Mutations in an antibody Fv modelled against a Synechococcus methyltransferase

Target, methylated-DNA--[protein]-cysteine S-methyltransferase from an unclassified Synechococcus, possibly a single domain (residues unprefixed): MGSDTVRFLLRPCWLGWILLAATPRGILAITLGDQPGPLSEELCQRHPAAELAAADPELEGWLAQVLAAIDEPVPPPPLDLGGTPFRRRVWQELTLIPAGRTVSYAELARRLGEPRSVRAVAQACGANPIALAIPCHRVIGSDGSLRGYRWGLERKKALLEREAGRHGT

Starting Fv (heavy chain H: and light chain L:, each numbered sequentially): VH: QVQLQQSGAELMKPGASVKISCKSTGYSLTEYDTEWIKQRPGHGLEWIGEIIPGEDDINYNEKFKGKATFTADTSSNTAYMQLSSLTFEDSAVYYCARNNYHSADEDTYYWGQGTSVTVSS VL: DIVMTQSPSSLSASLGGRVTITCKASQDIGDYLGWYQHRPGKGPRLLIHYENKRAPGIPSRFSGGGSGRDYSFNISNLEPEDIATYYCLQMYGLSTFGGGTKLEIK

Structure prediction before any mutation:
């Protein structure tokens, strides 16, 4: 991760509040919550020099792309991913799960060629820095249980229900 | 407060079975993985295995397959490990521990106080 | 199974001093490594997880580092309560402990 300036915006959305933060290379983080204050506080603890950019057209455009991808295929915005090589492999594999589909944690581990590392894969899903654009909400237990979601199981459920309601899918 | 409270010390005969309990408070055991660890004096710590909620898999260290069996009672929030066909080598302190593989939260690992099992004739 | 080779097996150090313990994994474990303290008469206590992240309440004199297969653990400014056996634990696959390092303070 470089030392580039972090810009962010906050918006209400159907999931509550959403924060999008970016560097010049792309989206660094997307987080969700019930209130905007705690979201900006969390970001600024990690990036003390982060600047609110409430009217930035680029960030507004990327947020619109991310939200639209729930309902229809749209081009992905650029991402600025940190993390270990293993975590990046997990997050990249997550982006291949289409809206309206789910996979189990065990199947995701198999797709990564790491069938004995289901725990490490699940932990990487929980470490996802970019809600929605990296769709960790599409991974569920083999028994169909939701297990966990960094931004709350109610949001995970709502995302899955909306994605399942898409036409002809 | 998160706590894992284990059952008391056991004096057992060779060939018997023992069941160790691990009662969890401050969280639901259906939300976290439960692991079991053996500490035999002079042999360090050995991972026995884990139970992962919502998966069909219970993972045992190969050395403990057939020796250890994990169960859980969600209504009492209590995990269990049964050790069968006890031998003198099963004399040890056994720990349960909580783990969370679905969160980036750093305070995910909590341990029980340990249960001493002594096998003697 | 992923084998964790921990060294040294024992250490002596002075109060206020510094020690380093290493673990080498038989394969890349993607930083899925923790460090545990086991004091006599107490249960094991997590100090460091995910290679270098301190567990809540753990002082900064405990630190971890490394990547891939090679990991290290440091205690600086040694205190009497640090007399313990220390273990690494990999959690990438089916978990395995290192052999342990017994620390004595003279």
């Amino acid at each position: 991760m470089g030392s580039d300036t972090v810009r962010f915006l906050l918006r209400p959305c159907w999931l509550g509040w959403i924060l999008l933060a970016a560097t010049p290379r792309g989206i660094l983080a997307i987080t969700l919550g019930d209130q905007p204050g705690p979201l900006s506080e969390e970001l600024c603890q990690r990036h003390p020099a982060a600047e609110l950019a409430a009217a930035d057209p680029e960030l507004e455009g990327w947020l619109a792309q991310v939200l639209a991808a729930i309902d229809e295929p749209v081009p992905p915005p650029p991402l600025d991913l940190g993390g270990t090589p293993f975590r990046r492999r997990v997050w990249q594999e997550l982006t291949l799960i289409p809206a309206g589909r789910t996979v189990s944690y065990a199947e995701l581990a198999r797709r990564l060629g790491e069938p004995r590392s289901v725990r490490a894969v699940a932990q990487a899903c929980g470490a996802n820095p970019i809600a929605l654009a990296i769709p960790c909400h599409r991974v569920i237990g083999s028994d169909g249980s939701l297990r966990g979601y960094r931004w709350g199981l109610e949001r995970k459920k709502a995302l899955l229900e909306r994605e399942a309601g898409r036409h002809g899918t | 407060q998160v706590q894992l409270q284990q059952s008391g010390a056991e004096l057992m005969k060779p060939g018997a079975s023992v069941k160790i309990s691990c009662k969890s408070t401050g969280y639901s055991l259906t939300e976290y993985d439960t692991e079991w660890i053996k500490q035999r004096p002079g042999h360090g710590l050995e991972w026995i295995g884990e139970i992962i909620p919502g998966e069909d898999d219970i993972n045992y260290n190969e050395k403990f397959k057939g020796k250890a069996t994990f169960t859980a009672d969600t209504s009492s929030n209590t995990a269990y490990m049964q050790l069968s066909s006890l031998t003198f080598e099963d004399s040890a302190v056994y720990y349960c521990a909580r783990n969370n593989y679905h969160s980036a939260d750093e305070d995910t690992y909590y341990w029980g106080q340990g249960t001493s099992v002594t096998v003697s004739s | 199974d992923i084998v964790m080779t921990q060294s040294p097996s024992s250490l002596s150090a002075s109060l206020g001093g510094r020690v380093t313990i290493t673990c080498k994994a038989s394969q890349d474990i993607g930083d899925y490594l923790g460090w545990y303290q086991h004091r006599p008469g107490k249960g094991p206590r997590l100090l460091i997880h995910y290679e270098n992240k301190r567990a809540p309440g753990i002082p900064s004199r405990f630190s971890g580092g490394g990547s891939g297969r090679d990991y290290s653990f440091n205690i600086s400014n040694l205190e009497p309560e640090d007399i313990a056996t220390y273990y690494c634990l990999q959690m990438y696959g089916l978990s395995t402990f290192g052999g342990g390092t017994k620390l004595e303070i003279k």

All structures and effects described here were predicted by computation, and none was tested experimentally.

Candidate 1. H:S103L in CDR-H3 was combined with L:Y50D in CDR-L2. The serine had only grazed target Q123, whereas the tyrosine had lain against R87 and hydrogen-bonded to it. Under these mutations, predicted binding was far worse. The Fv could not be placed reliably, and the starting design remained the parent sequence. Aspartate may have been a poor substitute for a ring supporting the arginine, despite its complementary charge, although the leucine could also have contributed.

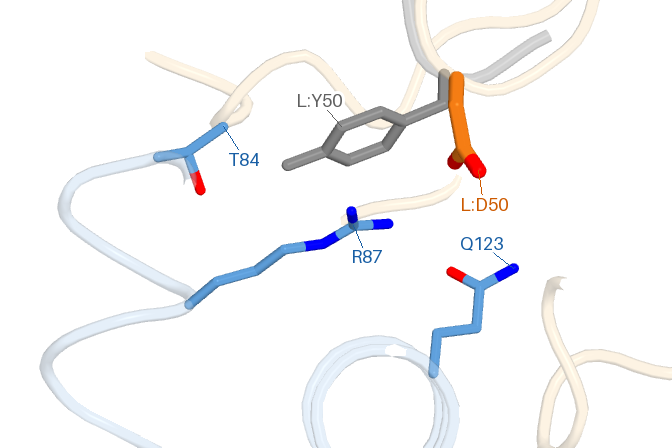
L:Y50D near target T84, R87 and Q123, with the old side chain in gray, the new one in orange and target residues in blue. Here and below, any dashes link polar atoms that lie close in one sampled model; the discussion ignores those that don't recur across predictions.

Candidate 2. H:G54S in CDR-H2 was paired with L:D31I in CDR-L1. The glycine had formed a backbone-to-backbone hydrogen bond with D143, and the aspartate had brushed T84. As for this pair, the binder ended up binding worse in the model, and both were dropped. No dependable pose emerged. The H2 loop may have needed the backbone freedom of glycine to reach D143, but the two mutations were not separated.

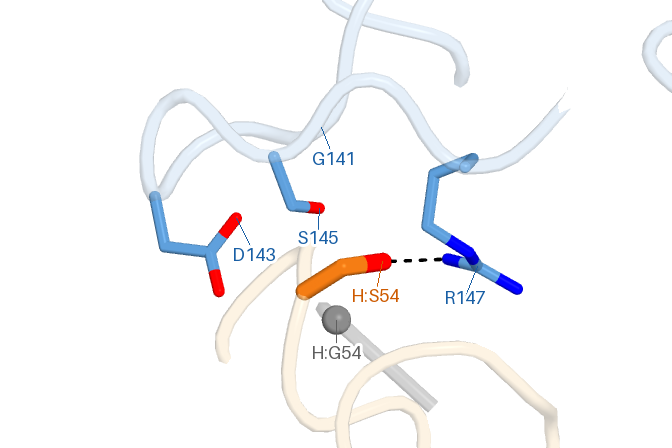
H:G54S with target G141, D143, S145 and R147.

Candidate 3. H:I52F replaced a CDR-H2 isoleucine that had made only marginal contact with R147. It seemed that the mutation left predicted affinity lower, and it was discarded. The binding geometry was uncertain, so contacts offered no explanation. Possibly the larger ring crowded the neighbouring residues that held R147.

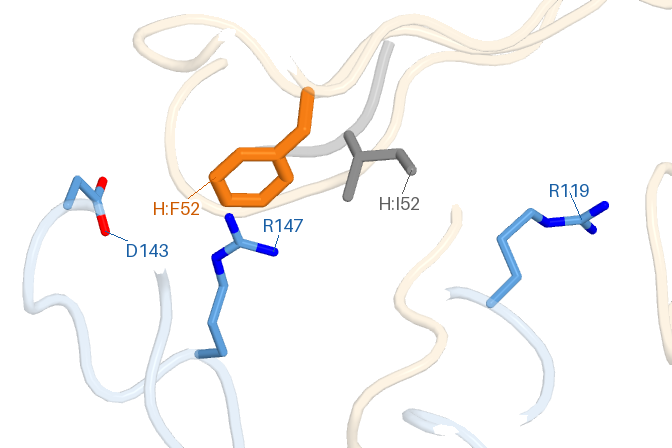
H:I52F with target R119, D143 and R147.

Candidate 4. L:Y32I replaced a CDR-L1 tyrosine that had rested against F86, A120 and Q123 and hydrogen-bonded to the backbone of A120. In this binder, the mutation reduced predicted binding and was not kept. The complex was not modelled with confidence. Isoleucine preserved hydrophobicity but lacked the flat ring and hydroxyl that probably suited this helical surface.

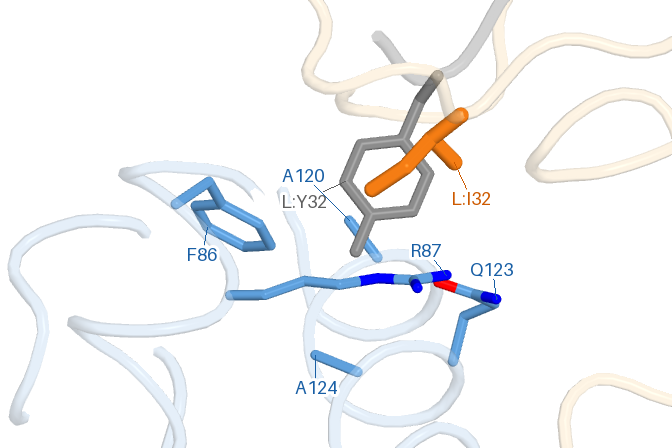
L:Y32I with target F86, R87, A120, Q123 and A124.

Candidate 5. H:D33E in CDR-H1 accompanied H:G54L in CDR-H2. The aspartate had formed a salt bridge with R147, and the glycine backbone had bonded to that of D143. On this prediction, the pair made binding weaker, and the parent sequence stood. No reliable arrangement was found. A longer acid may have misplaced the charge, or leucine may have strained the loop. The latter would agree with candidate 2, though neither isolated H:G54.

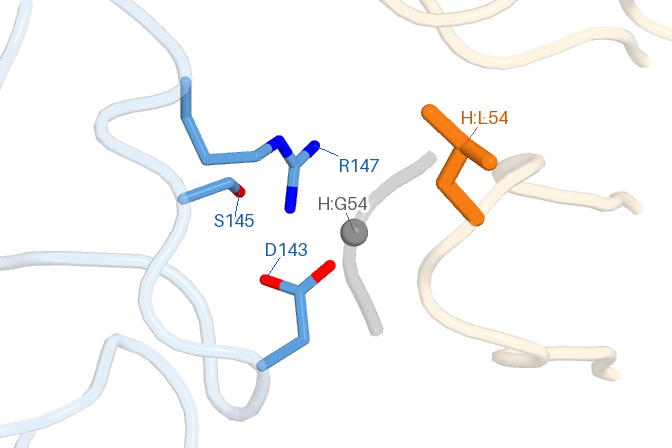
H:G54L, laid onto the pose of the parent sequence, with target D143, S145 and R147.

Candidate 6. L:Y32G removed the side chain that had contacted F86, A120 and Q123. Under this mutation, computed binding was far worse, and it was rejected. The pose was again unresolved. The larger penalty than with isoleucine suggested that hydrophobic bulk recovered part of the tyrosine's contribution, while glycine left a gap and perhaps loosened the loop.

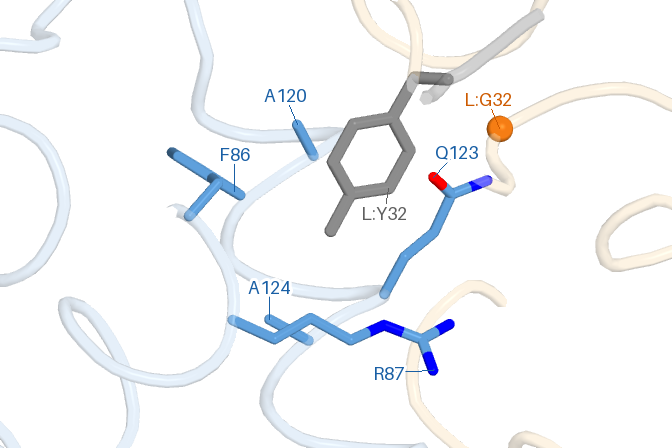
L:Y32G with target F86, R87, A120, Q123 and A124.

Candidate 7. H:D57Y replaced a CDR-H2 aspartate that had no persistent contact with the target. As for this mutation, the binder ended up with far better predicted binding, and the candidate became the parent sequence. The tyrosine lay against V118 and hydrogen-bonded to the backbones of R116 and V118. Elsewhere, H:E31 settled against R147, the H:G54 backbone bonded to R147, and H:E55 met Y105. The long aromatic side chain probably reached surface that aspartate could not, helping to seat the whole loop.

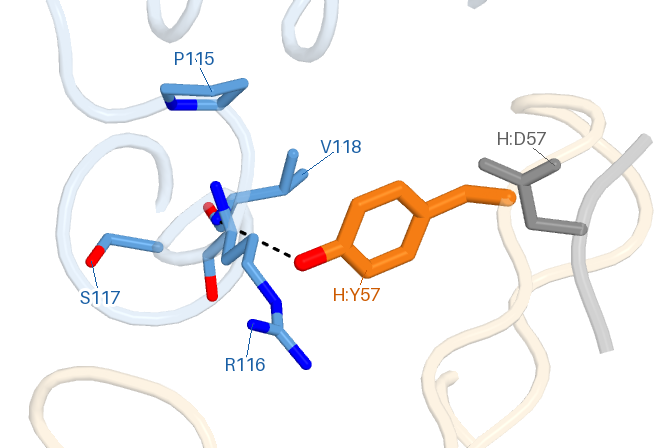
H:D57Y with target P115, R116, S117 and V118.

Candidate 8. L:S95T added a methyl group to a CDR-L3 serine that had hydrogen-bonded to R119. It seemed that this left predicted affinity far lower, and it was not carried forward. Threonine kept the hydrogen bond, but H:E50 no longer lay against R119, H:E31 drew away from R147, and H:E55 lost its salt bridge to R147. The branched side chain may have shifted the heavy chain relative to the target.

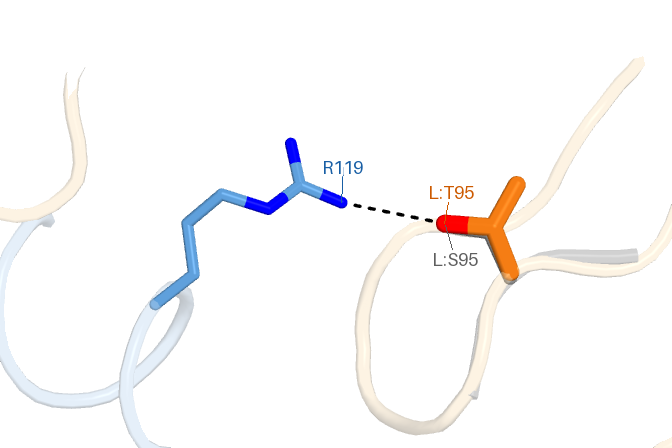
L:S95T with target R119.

Candidate 9. H:N59I in CDR-H2 was combined with H:S103I in CDR-H3. The original residues had lightly touched R116 and Q123, respectively. In this binder, the pair greatly reduced modelled binding, and both were dropped. No trustworthy pose was obtained. As in candidate 1, a hydrophobic residue at H:103 accompanied a large loss, but removing a polar amide beside R116 could equally have been responsible.

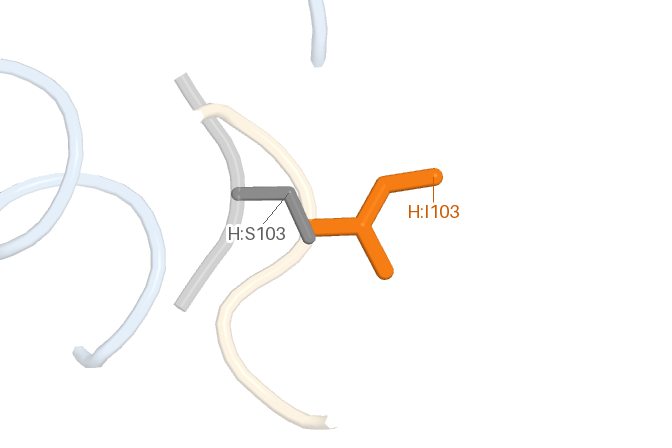
H:S103I, with no target residue close enough to be drawn.

Candidate 10. L:M91R and L:L94G both altered CDR-L3. The methionine had grazed R119 and A120, and the leucine had leaned on R116. On this prediction, the pair made binding stronger, and both entered the parent sequence. L:R91 lay along R119 and bonded to it through its own backbone, despite the proximity of like charges. The L:G94 backbone bonded to R119 and to the backbone of R116. H:D33 gained a salt bridge to R119, whereas H:E35 lost its bridge to R119, H:E55 lost its bridge to R147, and H:E50 lost close packing with R119. Glycine may have freed the loop to offer its backbone, with nearby acids offsetting the added charge, but neither mutation could be credited alone.

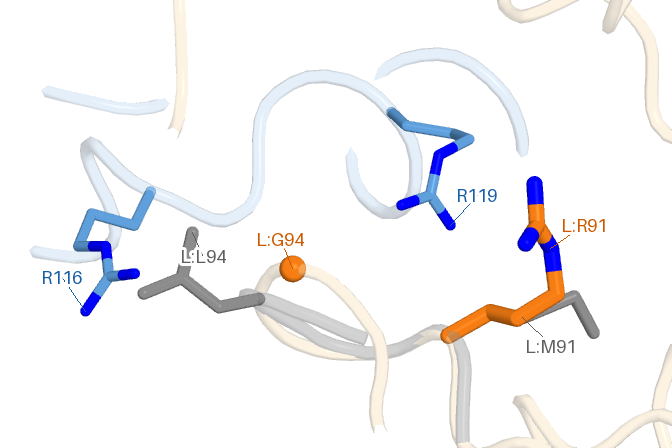
L:M91R and L:L94G with target R116 and R119.

Candidate 11. L:G30D in CDR-L1 was paired with L:G93S in CDR-L3. In the parent sequence, L:G30 had just reached T84, and L:G93 had skimmed R116 and S117. Under these mutations, predicted binding was better, and both were retained. The aspartate nestled against T84 and F86, hydrogen-bonding to T84 and the F86 backbone, and L:Y32 gained a hydrogen bond to R87. The serine remained peripheral. An acid suits the exposed backbone amides at the start of a helix, which made L:D30 the likelier contributor, although it was not tested alone.

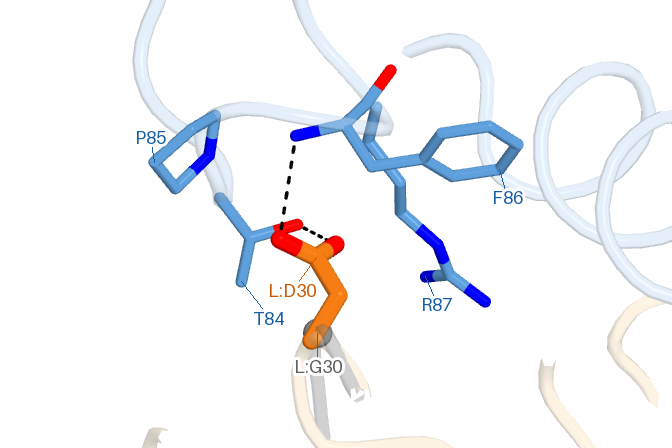
L:G30D with target T84, P85, F86 and R87.

Candidate 12. H:E31D in CDR-H1 accompanied H:A104P in CDR-H3. The glutamate had by then only slight contact with R147, and the alanine had sat against G126 and A127. As for this pair, the binder ended up binding about as well as before in the model, and the parent sequence was kept. Proline preserved the alanine's contacts. The aspartate formed a salt bridge with R147 but also approached the like-charged D143, so attraction and repulsion may have cancelled.

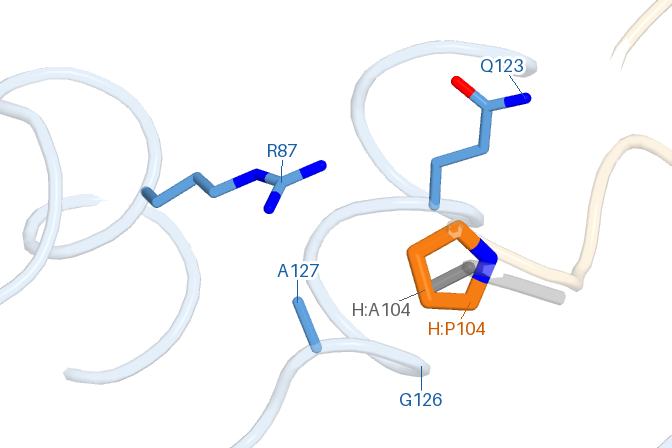
H:A104P with target R87, Q123, G126 and A127.

Candidate 13. L:Y92L replaced a CDR-L3 tyrosine that had contacted F86 and E114, hydrogen-bonded to E114, and bonded through its backbone to S117. It seemed that the mutation left predicted affinity about where it was, and it was not adopted. Leucine kept the F86 contact and the backbone bond but lost E114, while H:A104 moved off G126. Hydrophobic contact with F86 apparently mattered more than the bond to E114.

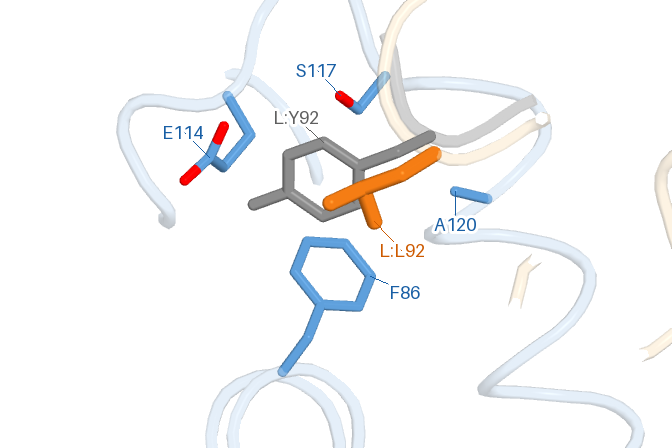
L:Y92L with target F86, E114, S117 and A120.

Candidate 14. H:E31D was made alone, shortening the glutamate that had brushed R147. In this binder, the mutation did not appreciably alter predicted binding, and the parent sequence stood. The salt bridge to R147 formed again, this time with no close approach to D143 noted. Repulsion was therefore an unlikely explanation for candidate 12. More probably, a bridge at this edge repaid little beyond the cost of displacing water.

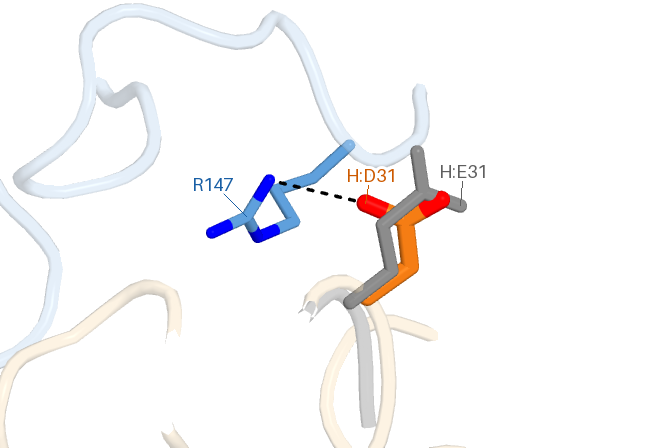
H:E31D with target R147.

The best design overall was candidate 11, carrying H:D57Y, L:G30D, L:M91R, L:G93S and L:L94G. Its interface was modelled with confidence, and its predicted binding was far better than that of the starting Fv.

Final sequence: VH: QVQLQQSGAELMKPGASVKISCKSTGYSLTEYDTEWIKQRPGHGLEWIGEIIPGEDYINYNEKFKGKATFTADTSSNTAYMQLSSLTFEDSAVYYCARNNYHSADEDTYYWGQGTSVTVSS VL: DIVMTQSPSSLSASLGGRVTITCKASQDIDDYLGWYQHRPGKGPRLLIHYENKRAPGIPSRFSGGGSGRDYSFNISNLEPEDIATYYCLQRYSGSTFGGGTKLEIK

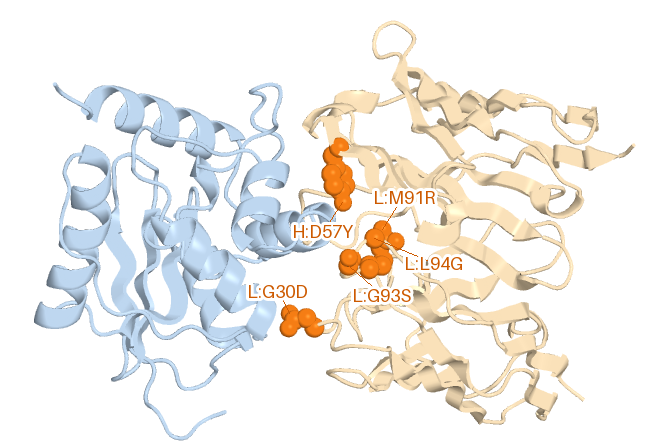
The final complex, with the target in pale blue, the binder in pale orange and side chains that differ from the start as orange spheres.

The predictions favored a binder that surrounded the target's arginines with acids, aromatic rings and backbone hydrogen bonds. R119 was held by acidic H:D33 and H:E50, aromatic H:Y101, the small hydroxyl side chain of L:S95, and the backbones of L:R91 and L:G94. R147 met H:Y101, H:H102 and the H:G54 backbone, R116 met polar H:N59 and L:D1, and R87 met L:Y50. Tyrosine was favored at H:57 against V118 and at L:32 against F86 and A120, as probably was aspartate at L:30 beside T84. Leucine sufficed at L:92, proline appeared tolerated at H:104, and either acid served at H:31.

The predictions disfavored isoleucine or glycine at L:32, phenylalanine at H:52 and threonine at L:95. Paired mutations argued less firmly against replacing H:G54 or L:Y50, lengthening H:D33, and placing bulky aliphatic residues at H:59, H:103 or L:31. Charge complementarity alone was a poor guide, and the predicted gains came with close packing and hydrogen bonds involving the backbone of either partner.